The site on copper resistance protein C from Gammaproteobacteria posed a problem of mixed chemistry. Its surface, built mostly of β-strands, set aliphatic and aromatic side chains among charged and polar ones, so a binder had to cover nonpolar patches without stripping water from neighbouring charges and leaving them unpaired.

The target sequence was: MHIKSLVFLVVLSLALGSRAYAHAVITHTTLQKTPPAAHQPAQVSLFFNSDIETSLSTIELVSKGDLKQPVQFRLGQKRGEILVELPPLPPGEYALQYKVFAADGHLTEDIIRFSIKE

The starting design, a 92-residue minibinder, was: QEPPEEQLGLWERLERAAREGRGNPDGDNSGLPKPASPAEQYEALILFFLLKAPKMSPEEFERFVADFVRRYPDPLKRRAAERALEIYRANQ

Predicted starting complex, target first:
């Protein structure tokens, strides 16, 4: 009885665990600790809790006035890392708007704000 | 009173969320709704499979879809995977 109950609990835990997979969620970025310098190109890391399918994903730089431009990005070397290439930008308030596919095919859409100072 | 948030441009919505204390000061949570309706996720997942298909042989693709459904047994993902296979096979 104990062995059969243990196997059942393990199987149930695995099934419940698979349902606990979340959206691709940012866990941290380098934007806050290493903010881009004004008027210089910058490489920024976005870290997600899941691997990202980059070929289907989009990232756009958003400026005040809802001005959007696509940015180049690629997989980084670390798990869940996306490297974003920012062009030289004047000081101001910006956001990265992203639409990314997680490894489980889930589409996640969100926005992350940042500042560029002199 | 202020207009409904959905009538504002993106930047105005971000500023309003910040004033209302939604989101965080590090900027990794916008404080805006993150809607992904089941219908949007279904269609997005079909696209996910079909854009991967040209990178695989037919046998590899069918195995990929079958393994995916086994790994992620969500009913919506299963339906999208089945639909993607249907479209793929029709275009062989």
């Amino acid at each position: 009885m104990h062995i059969k109950s243990l196997v059942f609990l393990v199987v149930l835990s695995l099934a419940l665990g698979s349902r606990a997979y979340a959206h691709a969620v940012i866990t941290h970025t380098t934007l806050q600790k290493t903010p881009p310098a004004a008027h210089q190109p910058a490489q920024v890391s976005l870290f997600f809790n899941s691997d990202i399918e980059t070929s289907l994903s989009t990232i756009e730089l958003v400026s005040k006035g809802d001005l959007k431009q696509p940015v180049q990005f690629r997989l980084g070397q670390k798990r869940g890392e996306i490297l974003v290439e920012l062009p030289p930008l004047p000081p101001g308030e910006y956001a990265l708007q992203y639409k990314v596919f997680a490894a489980d095919g889930h589409l996640t859409e969100d926005i992350i704000r940042f500042s560029i100072k002199e | 009173q202020e207009p409904p948030e959905e009538q504002l441009g993106l930047w105005e919505r971000l500023e309003r969320a910040a004033r209302e204390g939604r989101g965080n000061p590090d900027g990794d949570n916008s404080g805006l709704p993150k809607p992904a309706s089941p219908a949007e996720q279904y269609e997005a997942l079909i696209l996910f499979f079909l854009l991967k298909a040209p990178k695989m042989s037919p046998e590899e693709f069918e195995r990929f879809v079958a393994d995916f459904v086994r790994r992620y047994p969500d009913p919506l993902k299963r339906r999208a995977a089945e639909r993607a296979l249907e479209i793929y096979r029709a275009n062989q």

All structures and binding effects described here came from model predictions, and experiments might show otherwise. In each trial, a script made substitutions in the best binder so far, called the reference, and the variant was compared with it.

The first trial put lysine in place of the binder's Tyr72, a loop residue that lay against the target's Asp104. The variant was predicted to bind worse, and its position on the target was uncertain. Although lysine could in principle pair with aspartate, its flexible chain may have been a poor replacement for the packing of a ring.

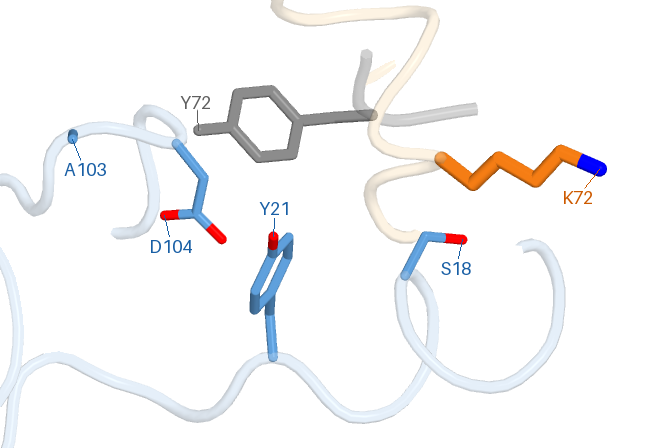
Lysine (new side chain, orange) in place of Tyr72 (old side chain, gray), with target residues Ser18, Tyr21, Ala103 and Asp104 in blue. Dashes in these pictures mark polar contacts in a single prediction; the text follows the consensus of the predictions, so the two can differ.

The second trial put valine in place of both Gln41 and Leu51 in the binder's helix 2. Gln41 had hydrogen-bonded to the target's His106 and Leu107 backbone, while Leu51 had touched its Leu56. Predicted binding was worse, with no reliable pose. Valine's side chain cannot form hydrogen bonds, a plausible cost, but either substitution could have been responsible.

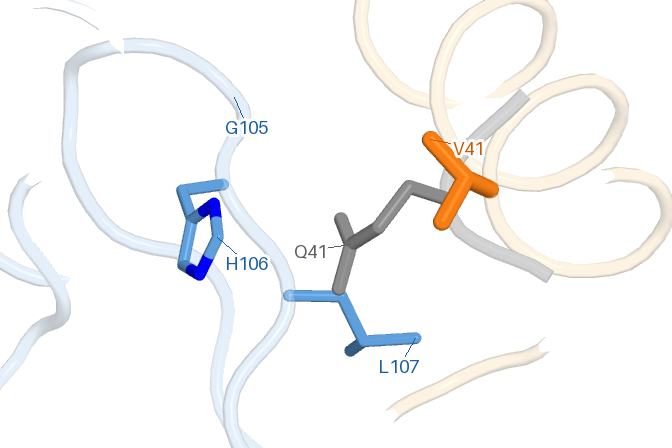
Valine in place of Gln41, beside target Gly105, His106 and Leu107.

In the third trial, lysine stood in place of Leu10, a helix 1 residue that rested on the target's Val62 and Ile111 and bonded through its backbone to target Asp66. This design was predicted to bind worse and could not be placed confidently. A charge was probably ill suited to that aliphatic patch.

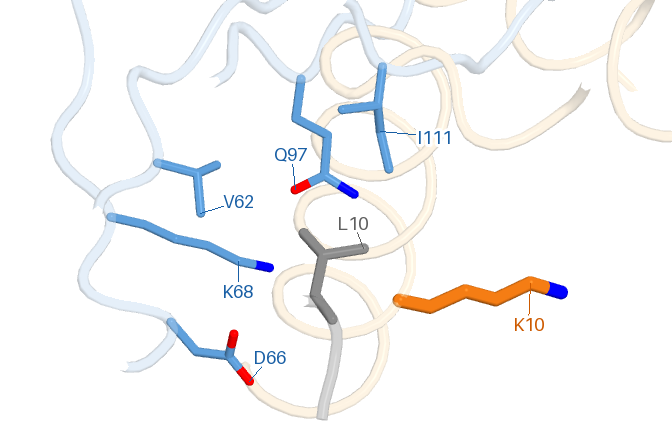
Lysine in place of Leu10, near target Val62, Asp66 and Ile111.

The fourth trial combined lysine in place of Leu10 with isoleucine in place of Leu47, which grazed target Leu56 from helix 2. The pair was predicted to bind worse, again without a dependable pose. The lysine had been unfavourable alone, so the isoleucine's effect remained unknown.

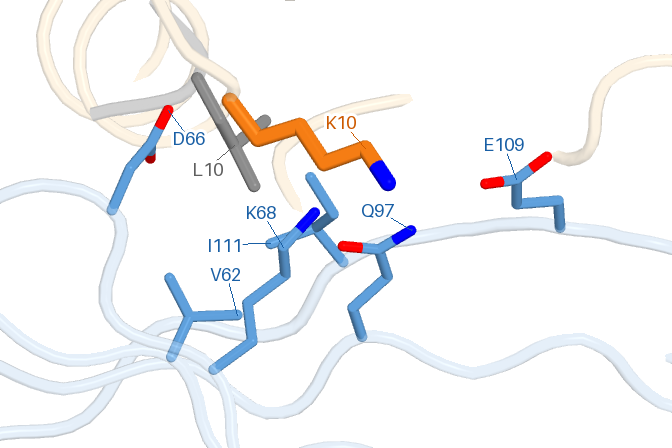
Lysine in place of Leu10, with target Val62, Asp66, Glu109 and Ile111.

Valine in place of Leu32, a loop residue in faint contact with target Ile111, made up the fifth trial. The prediction was for worse binding, and the geometry was unresolved. So slight an original contact did not explain the result.

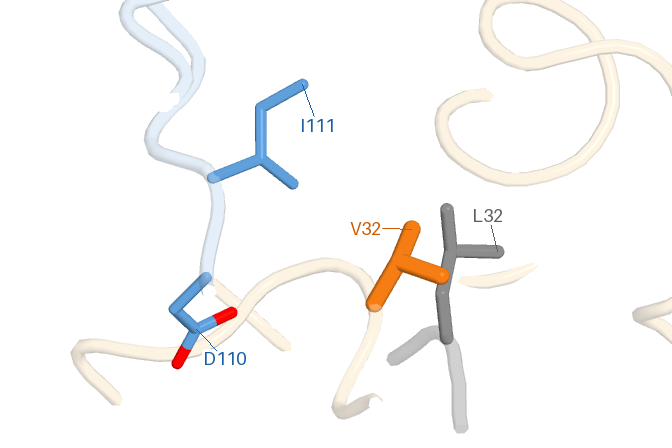
Valine in place of Leu32, beside target Asp110 and Ile111.

The sixth trial put arginine in place of Lys55, which brushed target Glu53 and Ser55 from helix 2, and methionine in place of Arg71, a helix 3 residue without a steady target partner. The variant was predicted to bind worse. No trustworthy pose emerged to suggest why.

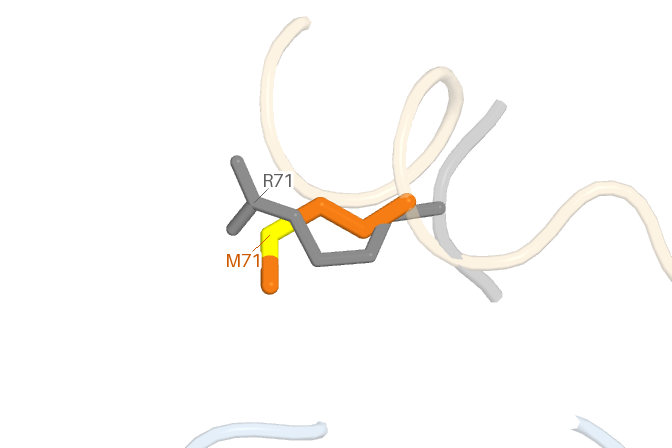
Methionine in place of Arg71, with no target residue near enough to draw.

In the seventh trial, lysine went in place of Glu15, at the fringe of target Lys64, and glutamine in place of Ala44, which sat against target Phe101 and Leu107. Binding was predicted to be worse, and the new contacts were uncertain. Repulsion between lysines and crowding of the nonpolar patch were both possible causes.

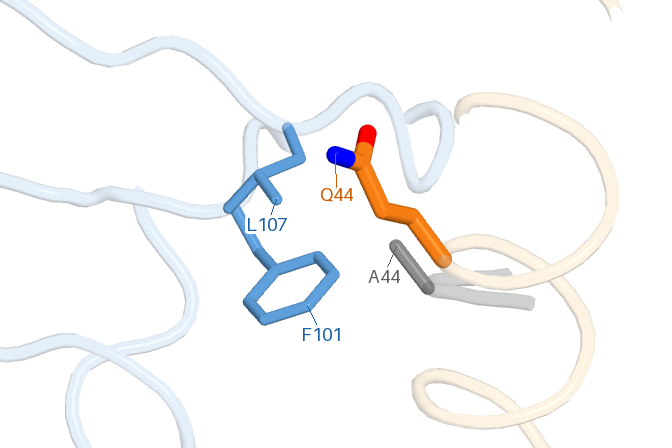
Glutamine in place of Ala44, facing target Phe101 and Leu107.

The eighth trial put leucine in place of the same Ala44 and arginine in place of Phe48, which covered target Glu53, Leu56, Phe101 and Gly105 from the next turn of helix 2. This variant was predicted to bind worse and had no settled pose. Added bulk at one position, or a long charged chain at the other, may have fitted poorly around target Phe101.

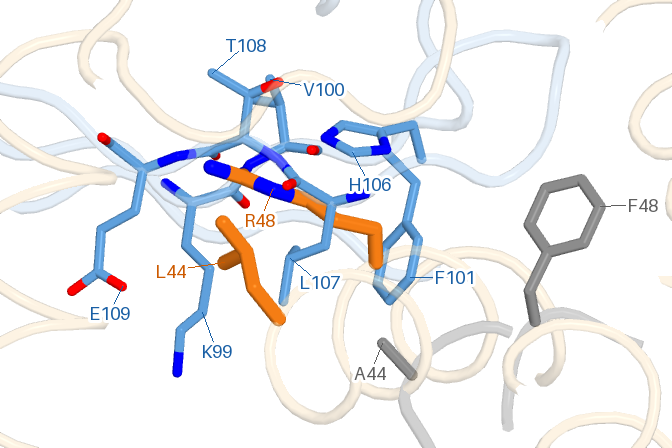
Arginine in place of Phe48 and leucine in place of Ala44, near target Lys99, Phe101, Leu107 and Glu109.

The ninth trial put arginine in place of both Pro33 and Lys34 in a binder loop. The proline had no steady target contact, whereas the lysine formed a salt bridge with target Asp110. The design was predicted to bind better and became the reference. Arg33 now lay against that aspartate, while Arg34 had no persistent partner. The new contact or a less constrained backbone may have outweighed the lost salt bridge, but neither substitution was tested alone.

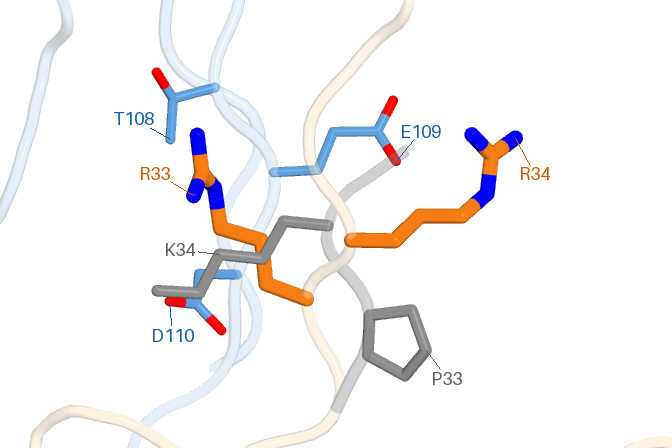
Arginines in place of Pro33 and Lys34, alongside target Thr108, Glu109 and Asp110.

With both arginines retained, the tenth trial put glutamine in place of Gly9 and phenylalanine in place of Lys55, which had only skimmed target Asp66 and Ser55, respectively. Predicted binding was far worse, with no reliable placement. The contacts offered no explanation, though the loop may have needed glycine's conformational freedom.

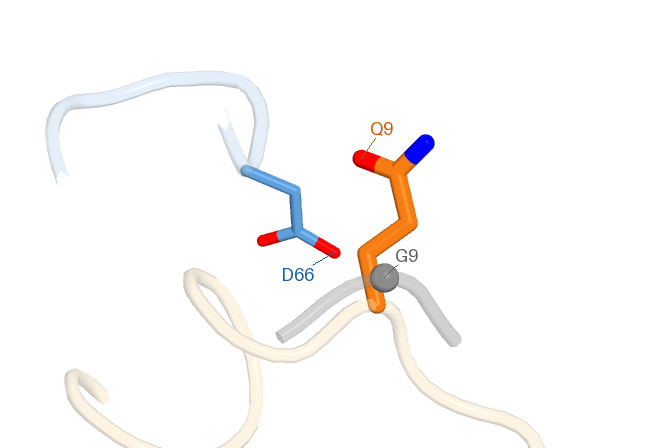
Glutamine in place of Gly9, near target Asp66.

The eleventh trial put asparagine in place of Ser30 and serine in place of Gln41. Ser30 had hydrogen-bonded to the target's Asp110 and Ile111 backbone, and Gln41 to its His106 and Leu107 backbone. The variant was predicted to bind worse, and its pose was doubtful. Both side chains stayed polar, so their altered lengths may have misaligned these bonds.

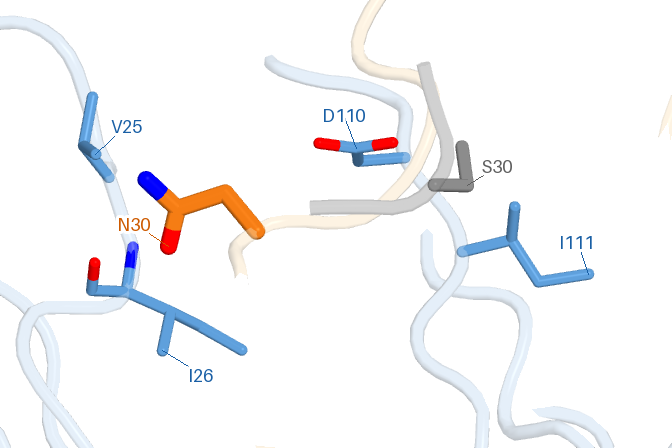
Asparagine in place of Ser30, with target Val25, Ile26, Asp110 and Ile111.

In the twelfth trial, methionine went in place of Leu10, on the target's Val62 and Ile111, and histidine in place of Lys55, at the edge of its Ser55. Worse binding was predicted. Met10 preserved leucine's contacts, His55 had no steady partner, and helix 2 gained packing against target Phe101 and Leu107, so the contacts left the decline unexplained.

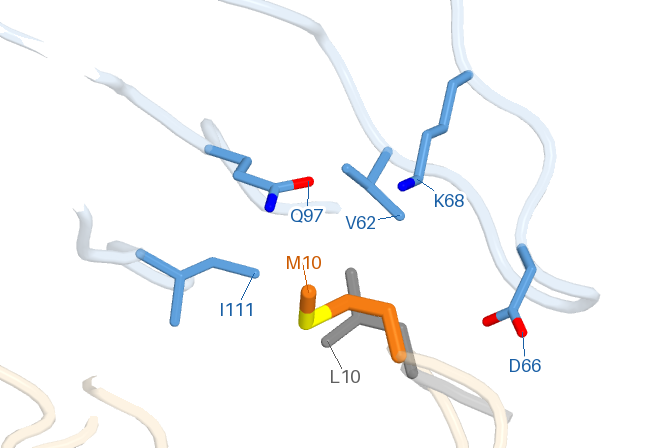
Methionine in place of Leu10, near target Val62, Asp66 and Ile111.

The thirteenth trial put histidine in place of Phe48, whose ring met target Glu53, Leu56, Phe101 and Gly105. This design was predicted to bind far better and became the reference. His48 touched only target Leu56 and Phe101. Elsewhere, the binder's Arg33 backbone bonded to target Asp110, and its Arg34 gained a backbone hydrogen bond and a salt bridge with target Glu109. Some contacts disappeared, including the bond from binder Gln41 to target His106. A smaller, more polar ring may have suited this border between nonpolar and acidic residues and let the loop settle against the target strand.

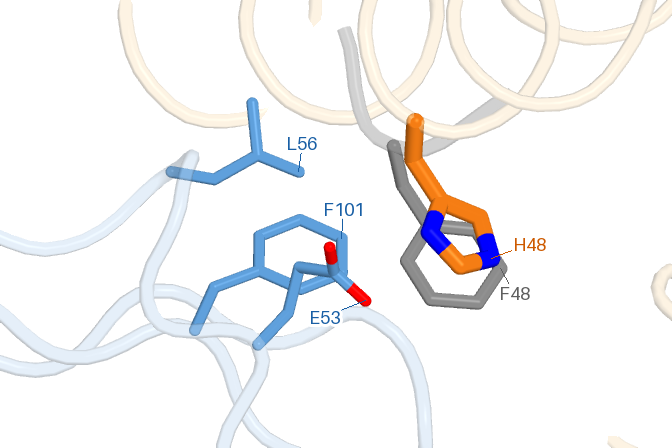
Histidine in place of Phe48, with target Glu53, Leu56 and Phe101.

The fourteenth trial put tyrosine in place of Asp28, a loop residue touching target Ile112, and phenylalanine in place of Tyr72, then against target Ala103 and Asp104. Binding was predicted to be better, and both substitutions were carried forward. Tyr28 spread across target Ile26, Thr27, His28, Thr29, Gln32 and Ile112 and hydrogen-bonded to that glutamine, while Phe72 stayed on target Asp104. The binder's Ser30 and Arg33 each lost a hydrogen bond. Tyrosine's broad coverage seemed the likelier source of the gain, although it was not isolated.

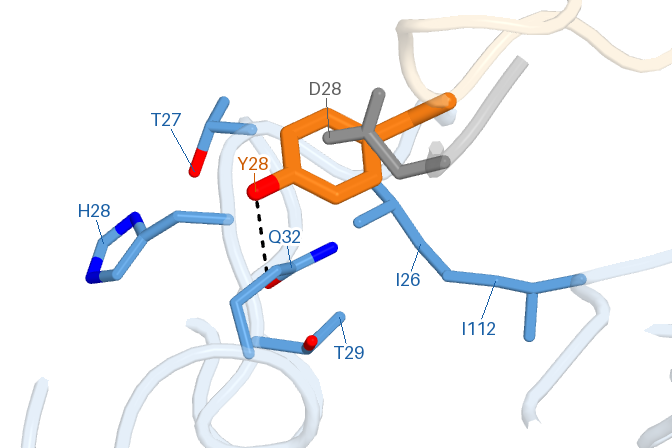
Tyrosine in place of Asp28, among target Ile26, Thr27, His28, Thr29, Gln32 and Ile112.

The fifteenth trial put glutamate in place of Pro35, which lightly met target Leu107 and Thr108, and phenylalanine in place of His48, which now rested on target Phe101 alone. The pair was predicted to bind worse. Glu35 reached target His23, and Phe48 added contact with target Leu56. The result agreed with the earlier preference for histidine, though losing the proline could also have mattered.

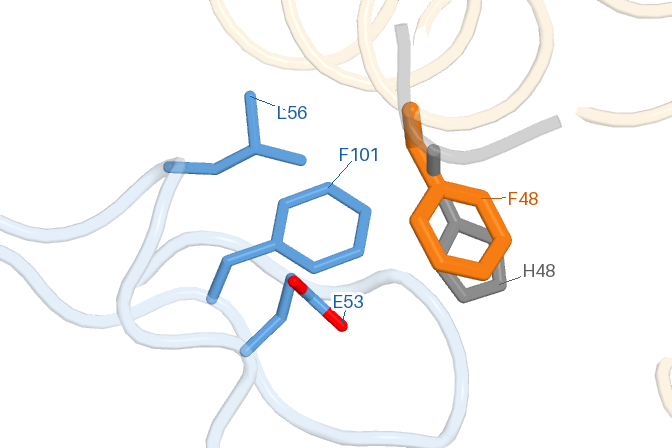
Phenylalanine in place of His48, with target Glu53, Leu56 and Phe101.

In the sixteenth trial, leucine stood in place of His48, on target Phe101, and isoleucine in place of Pro73, a loop residue just reaching target Tyr21. The prediction was for far worse binding. The binder shifted, with Leu48 on target Leu56 and Phe101 and Ile73 on target Val11, Leu14 and Ala15, while packing against target Gly105 and Leu107 was lost. The new hydrophobic contacts may have drawn the binder out of its former seat.

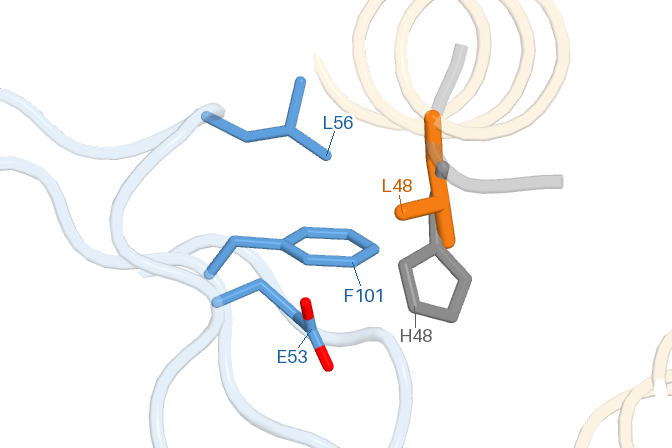
Leucine in place of His48, beside target Glu53, Leu56 and Phe101.

The seventeenth trial put histidine in place of Tyr28, with its broad footprint and bond to target Gln32, and isoleucine in place of Pro35, near target Leu107 and Thr108. This variant was predicted to bind worse. The new histidine kept only target Ile26, His28 and Ile112, Ile35 touched target His23, and the salt bridge from binder Glu40 to target Lys99 disappeared. The shorter side chain probably could not span the patch, though the proline was again removed at the same time.

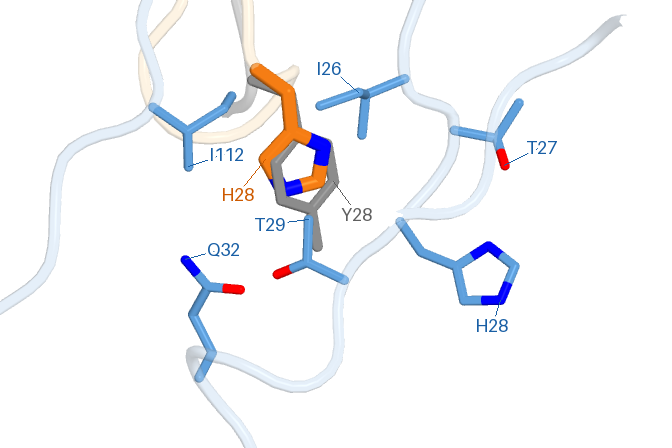
Histidine in place of Tyr28, among target Ile26, Thr27, His28, Thr29, Gln32 and Ile112.

The eighteenth trial put alanine in place of Arg33, which lay along target Val25, Thr108 and Asp110, and glutamate in place of Leu45, which covered target Phe101 and Gly105 from helix 2. Predicted binding was far worse. In a displaced pose, Ala33 retained only the aspartate, while Glu45 stayed on target Phe101 and formed a salt bridge with target Arg19. Reduced loop packing, a charge against the aromatic ring, or both may have outweighed that ion pair.

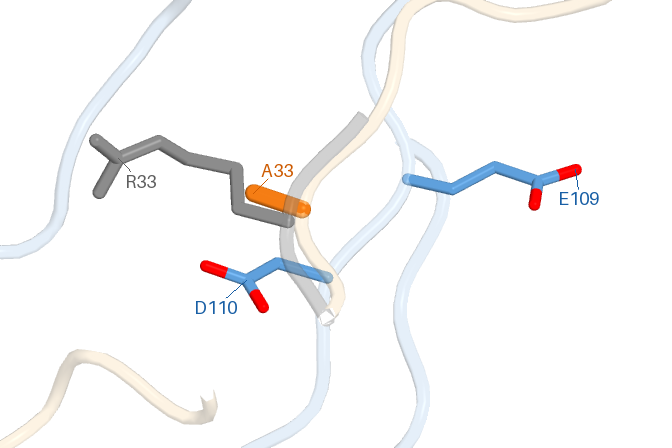
Alanine in place of Arg33, near target Glu109 and Asp110.

The nineteenth trial put tyrosine in place of Leu10, on target Val62 and Ile111, and histidine in place of Lys77, a helix 4 residue that hydrogen-bonded to the target's Asp104 backbone and touched its Gly105. The design was predicted to bind far worse. Tyr10 kept leucine's contacts, but His77 scarcely reached the target, and binder Gln41 lost its hold on target Leu107. Histidine's shorter reach was a plausible cause, as was tyrosine's bulk.

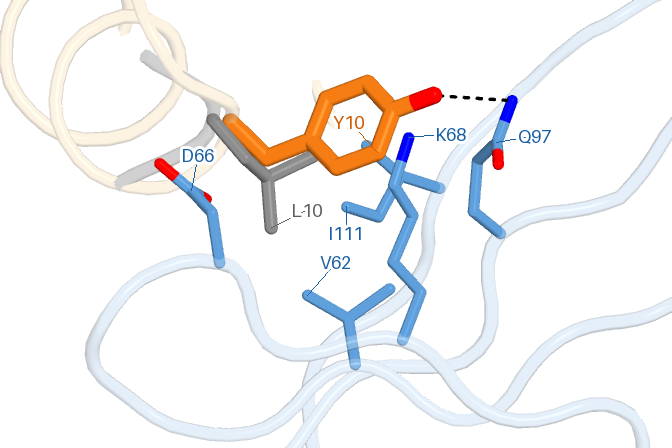
Tyrosine in place of Leu10, near target Val62, Asp66 and Ile111.

The best design was therefore that of the fourteenth trial, carrying Tyr28, Arg33, Arg34, His48 and Phe72. It was predicted to bind far better than the starting design, and its interface was modelled with confidence.

Its sequence was: QEPPEEQLGLWERLERAAREGRGNPDGYNSGLRRPASPAEQYEALILHFLLKAPKMSPEEFERFVADFVRRFPDPLKRRAAERALEIYRANQ

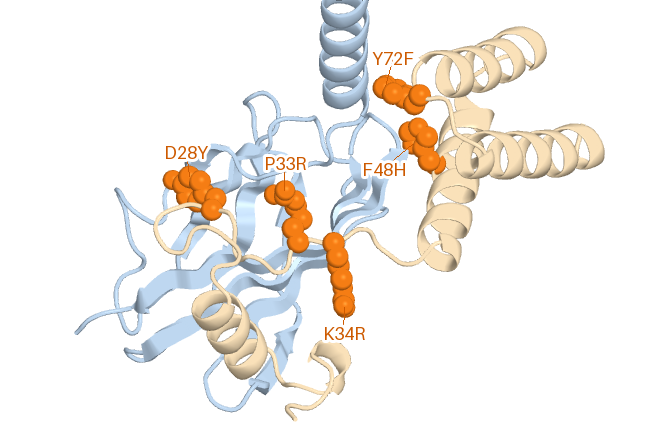
The whole final complex, with the target in pale blue, the binder in pale orange and the side chains that differ from the start as orange spheres.

The predictions favoured a binder with nonpolar anchors joined by a hydrogen-bonding loop. In helix 1, Leu10 and Leu14 covered the region around target Ile111, and Trp11 lay across target Glu93 to Ala95. In the loop, the preferred design had a large, hydrogen-bonding aromatic at position 28, serine at 30, and arginines at 33 and 34 along target Asp110 and Glu109. In helix 2, it had glutamine at 41 to reach the target's Leu107 backbone, and a small residue at 44, an aliphatic one at 45 and histidine at 48 around target Phe101, flanked by salt bridges from Glu40 and Lys52 to target Lys99 and Glu53. A ring at binder position 72 and lysine at 77 met target Asp104.

Single substitutions gave the clearest predicted preferences: histidine over phenylalanine at binder position 48, and avoidance of lysine at 10 or 72 and of valine at 32. Paired substitutions argued more tentatively against enlarging the binder's Ala44, placing a charge at 45, shortening Arg33, Gln41 or Lys77, or replacing Gly9, Pro35 or Pro73 in its loops.